# Mutating a nanobody against MoaD

The target was molybdenum cofactor biosynthesis protein MoaD, from unclassified Gammaproteobacteria.

Target sequence: MSTVTVWIPPALRGFVDGAHEMKVEASDVSSALAAVGRDHAGFLNRVLAPDGTLRPLVNIYVDEDNIRELQGLETPLADGRSVAIIPAIAGG

Starting nanobody, numbered sequentially like the target: EVQLVESGGGVVQPGGSLRLSCVASRITGPILMLAWYRQTPGNQRDWLATIYSDGDTDYADSVKGRFTVSRDNAKNTVYLQMNSLRPEDTALYYCRDILTHYWGQGTLVTVSS

Computed backbone of the complex, before any changes:
């Protein structure tokens, strides 16, 4: 288990009682999402599709790296890493 | 680590019903997203249904209206009620804790006349 900071984008703050960030204990990206969603059930539905895949219009970065270029939701997390949730908006 | 055990599989005639159970142990909090999948030999596991910690559910089109997922949080158990079973529902059925990536061992359902 690692302590990481999950950064919450403005569009999702309503599902996490207005939090901009949360420090959580997690070993990978999916466990970080679980830690946020434990008390905020609507949060998970906005980030993950029902089959557990990351929604197409949501990106997640571990520090500077998009997890789609890494191990996806199973990307391991070390202590002090940042997990940034960034909605992608199609079109301008 | 999370441990998931499926049960309730068996042999049933077309049109029949079965209820599968997925019992979770070694959990440190509620299961937030649990999904049912099935697999036939030589194929990928197909997603069937998901239930969330708040009781909300989603279903694949192939089973919508015939399968119902439910949960009993006091027993750490999720159920898959399968009605109007067809021969093509014959498969090994798995539950999966999506956020921990753990799978159960599977329970076999055979639908044949």
């Amino acid at each position: 288990m690692s302590t990481v900071t999950v950064w919450i984008p403005p569009a999702l703050r309503g599902f996490v009682d207005g939090a901009h960030e949360m420090k959580v204990e997690a070993s990978d990206v999916s466990s970080a999402l679980a830690a946020v969603g434990r008390d905020h059930a609507g949060f998970l539905n906005r980030v993950l599709a029902p089959d557990g895949t990351l929604r197409p219009l949501v990106n997640i970065y571990v520090d500077e790296d998009n997890i789609r270029e890494l191990q996806g939701l199973e990307t391991p997390l070390a202590d002090g890493r940042s997990v940034a949730i960034i909605p992608a908006i199609a079109g301008g | 680590e999370v441990q998931l055990v499926e049960s309730g599989g068996g042999v049933v005639q077309p049109g029949g019903s079965l209820r599968l159970s997925c019992v979770a142990s070694r959990i440190t909090g509620p299961i937030l997203m649990l999904a049912w999948y099935r697999q036939t030999p030589g194929n990928q596991r197909d997603w069937l249904a998901t239930i969330y910690s708040d009781g909300d559910t989603d279903y694949a089109d192939s089973v919508k209206g015939r399968f119902t997922v439910s949960r009993d949080n006091a027993k750490n158990t999720v159920y898959l009620q399968m009605n109007s079973l067809r021969p093509e529902d014959t498969a090994l059925y798995y539950c999966r804790d999506i956020l921990t990536h753990y799978w159960g061992q599977g329970t076999l359902v055979t639908v044949s006349s």

All structures and binding effects here are computed estimates that only experiments could confirm.

## The loops facing the target's Arg38 to Pro50

The first mutant combined M33V, Y52W and D58Y, and it ranked far lower than the starting design. In the binder, Met33 had rested on target Leu44 and Leu48, Asp58 had lain against target Pro50, and Tyr52 had only grazed the surface. The mutant could not be placed reliably, so no single mutation could be blamed.

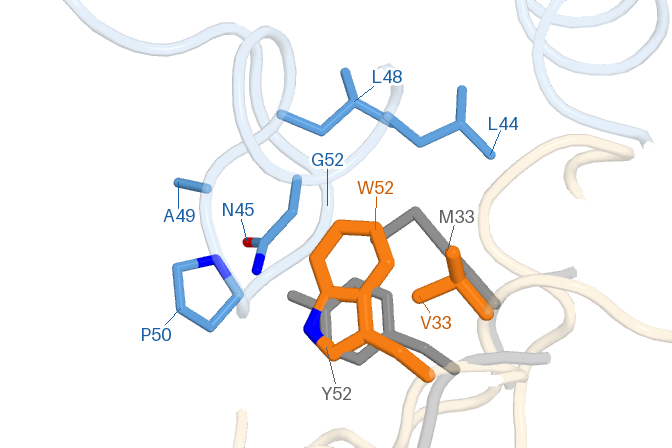
Y52W and M33V near target Leu44, Leu48 and Pro50, with old side chains in gray, new ones in orange and target residues in blue. These views use one predicted model apiece and draw its polar contacts as dashes; the discussion ignores those that don't recur across predictions.

With P30Y and S53N, predicted binding was greatly improved. The binder's Ser53 had made no lasting contact, whereas Asn53 hydrogen-bonded to the backbone of target Gly37 and packed against Ala41, plausibly because its amide reached further. Binder Tyr52 also engaged target Leu44 and the Leu48 backbone, while the new Tyr30, like the proline before it, only brushed target Arg38. This mutant became the parent sequence.

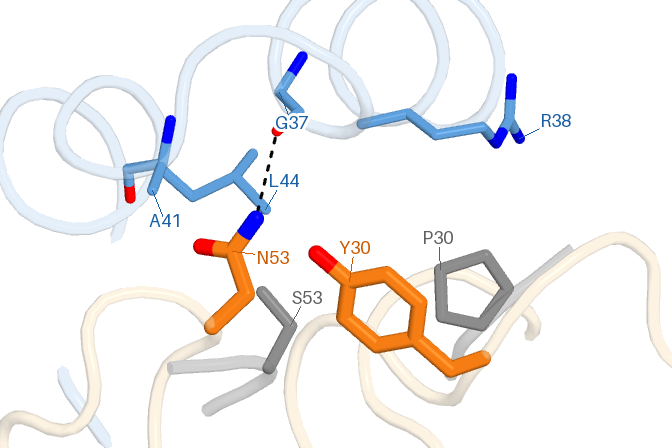
S53N and P30Y beside target Gly37, Arg38 and Ala41.

T28I with L99A was predicted to be strongly deleterious. The binder's Leu99 had packed against target Ala34 and Leu44, with a backbone hydrogen bond to Ser30, while binder Thr28 was peripheral. Losing leucine's bulk might have mattered, but no dependable model of the complex emerged to show it.

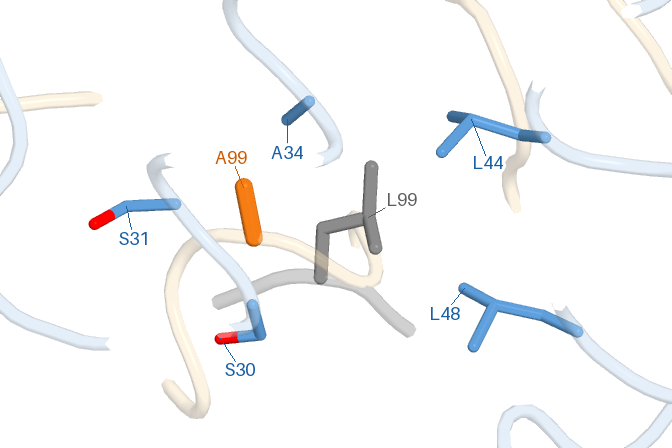
L99A near target Ser30, Ala34 and Leu44.

A mutant carrying M33N, D58Y and L99A ranked higher and became the parent sequence. The binder's Asn33 sat on target Leu44, where methionine had lain on Leu48 and Pro50. Its Tyr58 offered target Pro50 an aromatic ring, a common partner for proline, and its Ala99 kept only the contact with target Ala34. Binder Leu32 let go, but Tyr52 gained the target's Ala49 backbone and Pro50, and Tyr30 settled on target Arg38. D58Y and L99A had both appeared in much poorer mutants, a reminder that a combination does not reveal the worth of each part.

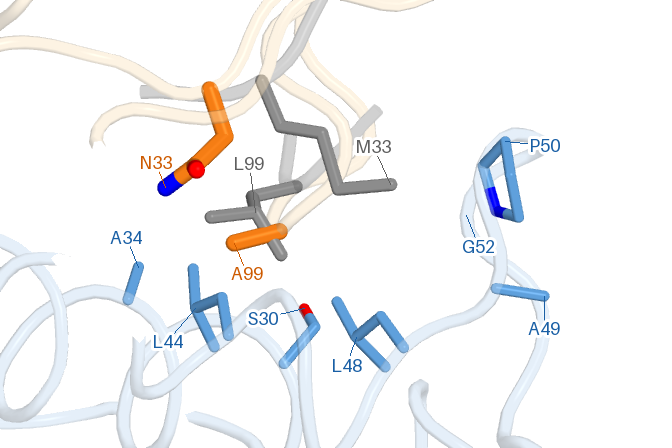
L99A and M33N near target Ala34, Leu44, Leu48 and Pro50.

## Around the target's Leu48 to Gly52 loop

The N33Y and I98M mutant was expected to be a much weaker binder. The binder's Tyr33 added packing on target Leu48 and hydrogen bonds to the Ala49 and Gly52 backbone, but its Met98 gave up isoleucine's hold on Leu48. In CDR2, Tyr52, Asn53 and Asp54 lost contacts with target Arg55, Gly42 and Asn45, respectively. Local gains seemed to come at the neighboring loop's expense.

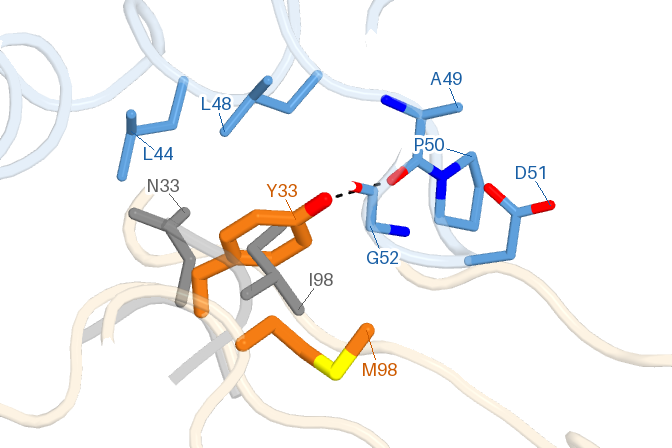
N33Y and I98M against target Leu44 and the Leu48 to Gly52 loop.

N33F together with Y58F reduced predicted binding. The binder's Phe58 still lay on target Pro50, while its Phe33 left target Leu44 for Leu48, Pro50 and Gly52. Binder Tyr52 lost the Ala49 hydrogen bond and Pro50 packing, suggesting that a large residue at position 33 competed for the same loop.

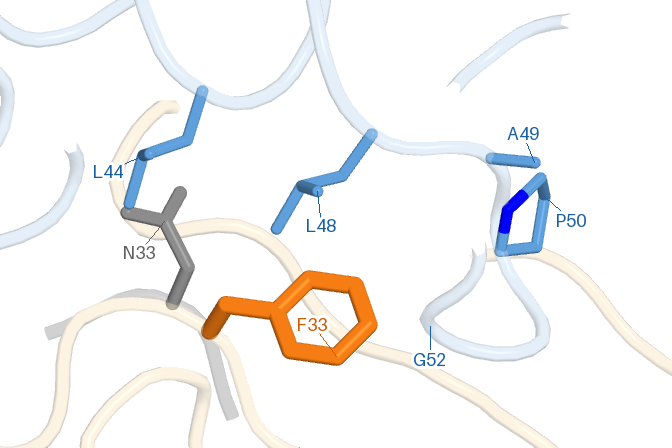
N33F among target Leu44, Leu48, Pro50 and Gly52.

Combining T50S, Y52V and H101N gave a mutant that ranked far lower. In the parent sequence, Tyr52 packed on target Leu44, Asn45 and Pro50 and hydrogen-bonded to Arg55 and the Leu48 and Ala49 backbone. Binder Thr50 also held target Pro50, whereas His101 made little contact. Valine has neither tyrosine's reach nor its hydroxyl, making Y52V the likeliest cause, although the mutant's position on the target was unresolved.

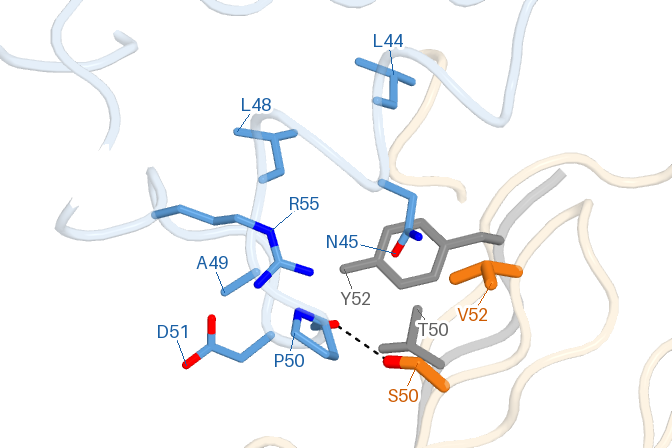
Y52V and T50S near target Leu44, Asn45, Pro50 and Arg55.

## The rim of the interface

T28I paired with G29D was predicted to be beneficial, and both were carried forward. Neither new residue touched the target steadily, and binder Gly29 had only skimmed target Asp39. A hydrogen bond appeared between binder His101 and target Ser30, but direct contacts did not explain the gain.

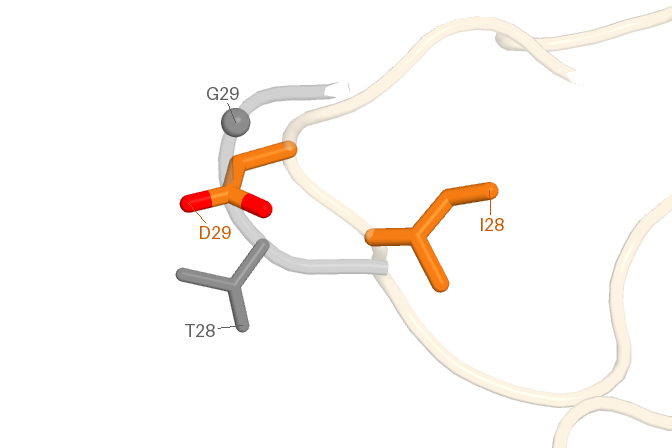
G29D and T28I, with no target residue close enough to draw.

The Y30K and H101Y mutant was expected to be a weaker binder. The binder's Lys30 stayed on target Arg38 and formed a salt bridge with Asp39. Its Tyr101 packed against target Ser30 and Glu74 but lacked histidine's hydrogen bonds to them, and binder Tyr52, Asp54 and Arg96 each lost a contact. The new salt bridge apparently could not offset these losses.

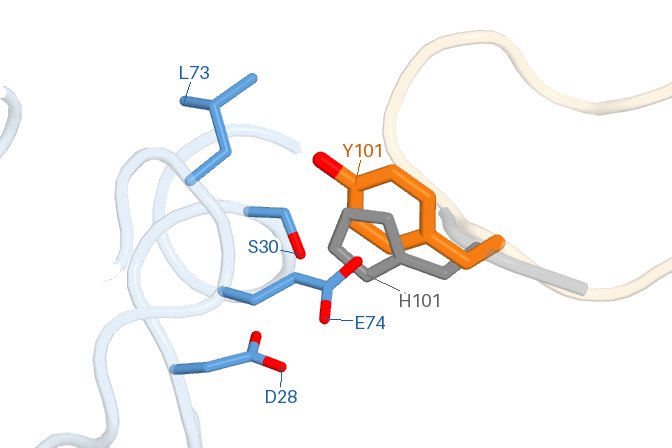
H101Y beside target Asp28, Ser30 and Glu74.

After D54S and R96L, predicted binding was sharply reduced. The binder's Asp54 had fitted against target Ala41, Gly42 and Asn45, hydrogen-bonding to the last, while the shorter serine reached only Ala41. Binder Leu96 could not reproduce arginine's hydrogen bond to the target's Asp51 backbone. Either loss could have contributed.

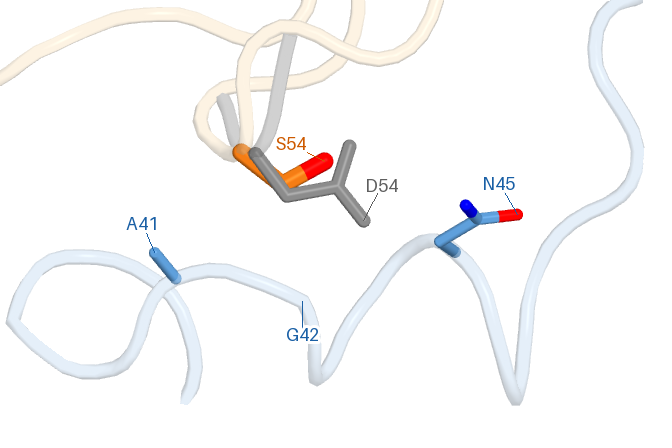
D54S next to target Ala41, Gly42 and Asn45.

## The surface from the target's Gly37 to Asn45

Y30E, A35S and N53Y were jointly predicted to be highly deleterious. They removed the binder's Tyr30 ring from target Arg38 and replaced the Asn53 amide that had bonded to the target's Gly37 and Gly42 backbone. Binder Ala35 had been only a marginal contact. No convincing binding mode was found, leaving the cause uncertain.

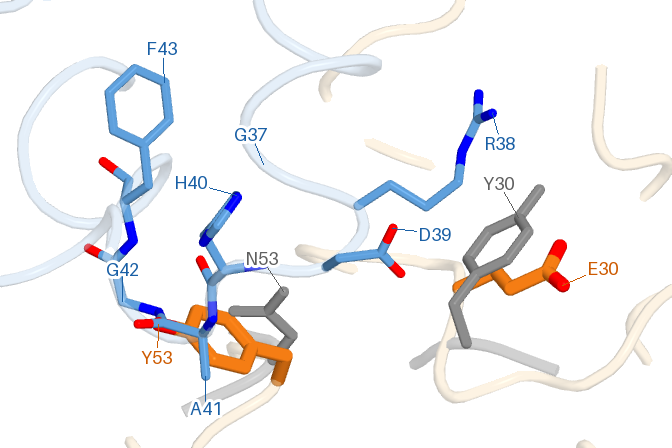
N53Y and Y30E laid onto the parent's pose, near target Gly37 to Phe43.

The mutant with Y30A and D56N ranked far below the parent sequence. The binder's Ala30 still met target Arg38, but its Asn56 lost aspartate's hydrogen bond to target Asn45. Binder Tyr52 bonded to Asn45 instead and left Leu44 and the Leu48 and Ala49 backbone. Even a change as modest as acid to amide may have unsettled CDR2.

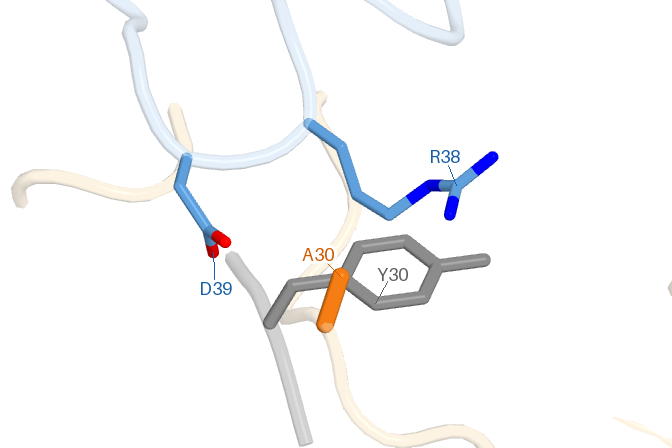
Y30A beside target Arg38 and Asp39.

N53R with D56S was expected to make a far weaker binder. The binder's Arg53 traded the target's Gly37 and Gly42 backbone for the Arg38 backbone and a salt bridge with Asp39. Its Ser56 made no steady contact, and Tyr52 shifted as before. Since binder Tyr30 was intact this time, the recurring shift pointed toward the loss of Asp56.

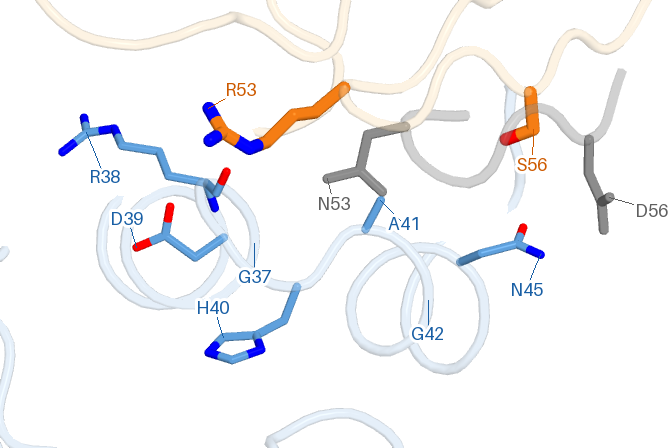
N53R and D56S along target Gly37 to Gly42 and Asn45.

Y30D plus D56H also left predicted binding greatly reduced. The binder's Asp30 formed a salt bridge with target Arg38 but sat close to the like-charged Asp39. Binder His56 failed to hold target Asn45, and Tyr52 again abandoned its backbone partners. This strengthened the inference that the binder's Asp56 carboxylate helped keep CDR2 in register.

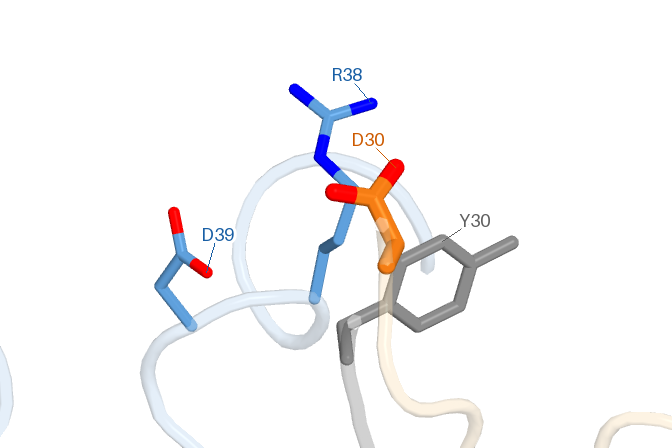
Y30D near target Arg38 and Asp39.

The N53Y and D54G mutant ranked much lower. The binder's Tyr53 made only glancing contact with target Ala41, and its Gly54 had no side chain to offer Asn45. Binder Asn33 and Tyr52 both came off target Leu44. This backbone-rich patch appeared to suit short polar side chains better than a bulky ring or a bare glycine.

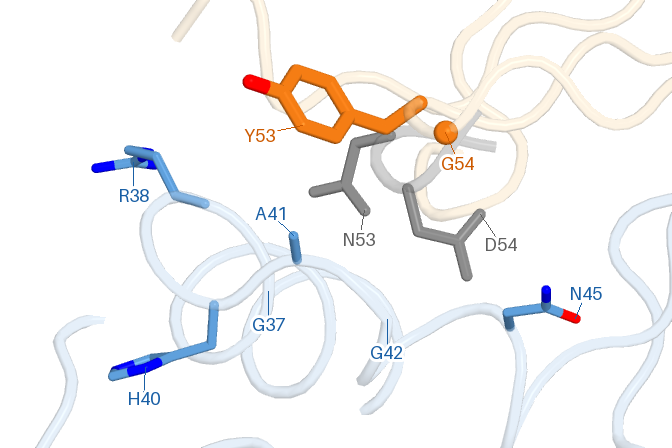
N53Y and D54G near target Gly37, Ala41, Gly42 and Asn45.

## CDR1 and CDR3

Y30E combined with I98S was predicted to be strongly deleterious. The binder's Glu30 scarcely met target Arg38 despite their opposite charges. Its Ser98, small and polar, lost isoleucine's packing on target Leu48 and Gly52, and Tyr52, Asn53 and Arg96 each lost a hydrogen bond. As with I98M, this suggested that isoleucine's branched, nonpolar shape mattered.

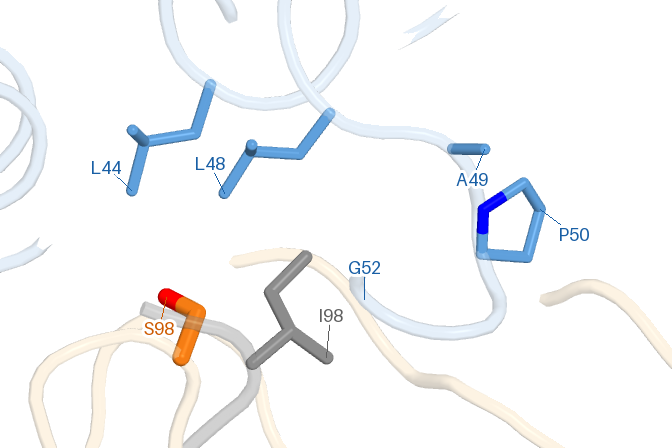
I98S near target Leu44, Leu48 and Gly52.

With I31L and T100G, predicted binding was improved, and both joined the parent sequence. Neither position held the target before or after. Binder His101 exchanged its hydrogen bond to target Glu74 for one to Asp28, and binder Arg96 lost its bond to the target's Asp51 backbone. The benefit may have come from loop shape, since the contacts did not account for it.

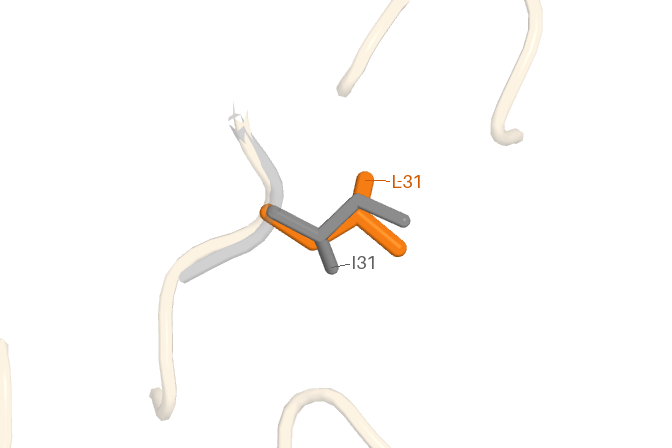
I31L, with no target residue near enough to draw.

N33M with L34M gave a mutant expected to be a much weaker binder. The binder's Met33 moved from target Leu44 to Leu48 and Pro50, while position 34 stayed out of contact. Binder Leu32 regained its early contacts, but Ile98, Ala99 and His101 lost theirs with target Leu48, Ala34 and Asp28, respectively. The longer side chain at position 33 may have displaced CDR3.

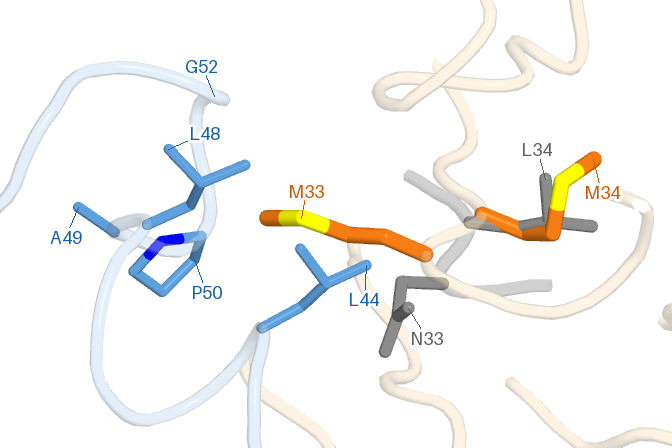
N33M and L34M near target Leu44, Leu48 and Pro50.

## The whole interface

The best design carried T28I, G29D, P30Y, I31L, M33N, S53N, D58Y, L99A and T100G. It ranked far higher than the start and had a confidently predicted interface.

Its sequence: EVQLVESGGGVVQPGGSLRLSCVASRIIDYLLNLAWYRQTPGNQRDWLATIYNDGDTYYADSVKGRFTVSRDNAKNTVYLQMNSLRPEDTALYYCRDIAGHYWGQGTLVTVSS

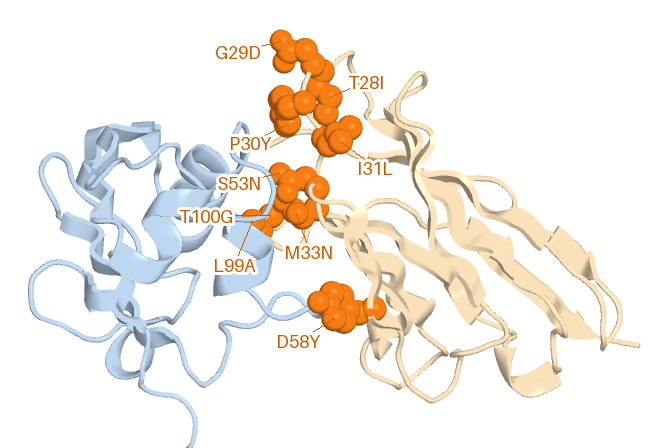
The final complex, with the target in pale blue, the binder in pale orange and side chains that differ from the start as orange spheres.

The predictions favored a binder centered on CDR2, with many of its hydrogen bonds directed at exposed target backbone. Binder Tyr52 supplied a ring for target Leu44, Asn45 and Pro50 and bonded to the Leu48 and Ala49 backbone. Short polar residues followed it: Asn53 for the target's Gly37 and Gly42 backbone, and Asp54 and Asp56 for target Asn45. The binder's Trp47, Thr50 and Tyr58 surrounded target Pro50, and its Tyr37 bonded to the Asp51 backbone.

Elsewhere, the models preferred a compact Asn33 on target Leu44, a branched Ile98 on Leu48 and an aromatic Tyr30 on Arg38. A small Ala99 sufficed against target Ala34, and binder His101 provided hydrogen bonds to target Asp28 and Ser30.

The predictions argued against large side chains at binder positions 33 and 53, and against replacing Tyr52, Asp54, Asp56 or Ile98. Salt bridges to target Arg38 or Asp39 appeared only in mutants that ranked lower. Because every mutant combined mutations, these preferences remained inferences, but the computed rankings consistently disfavored new contacts gained at the cost of the CDR2 network.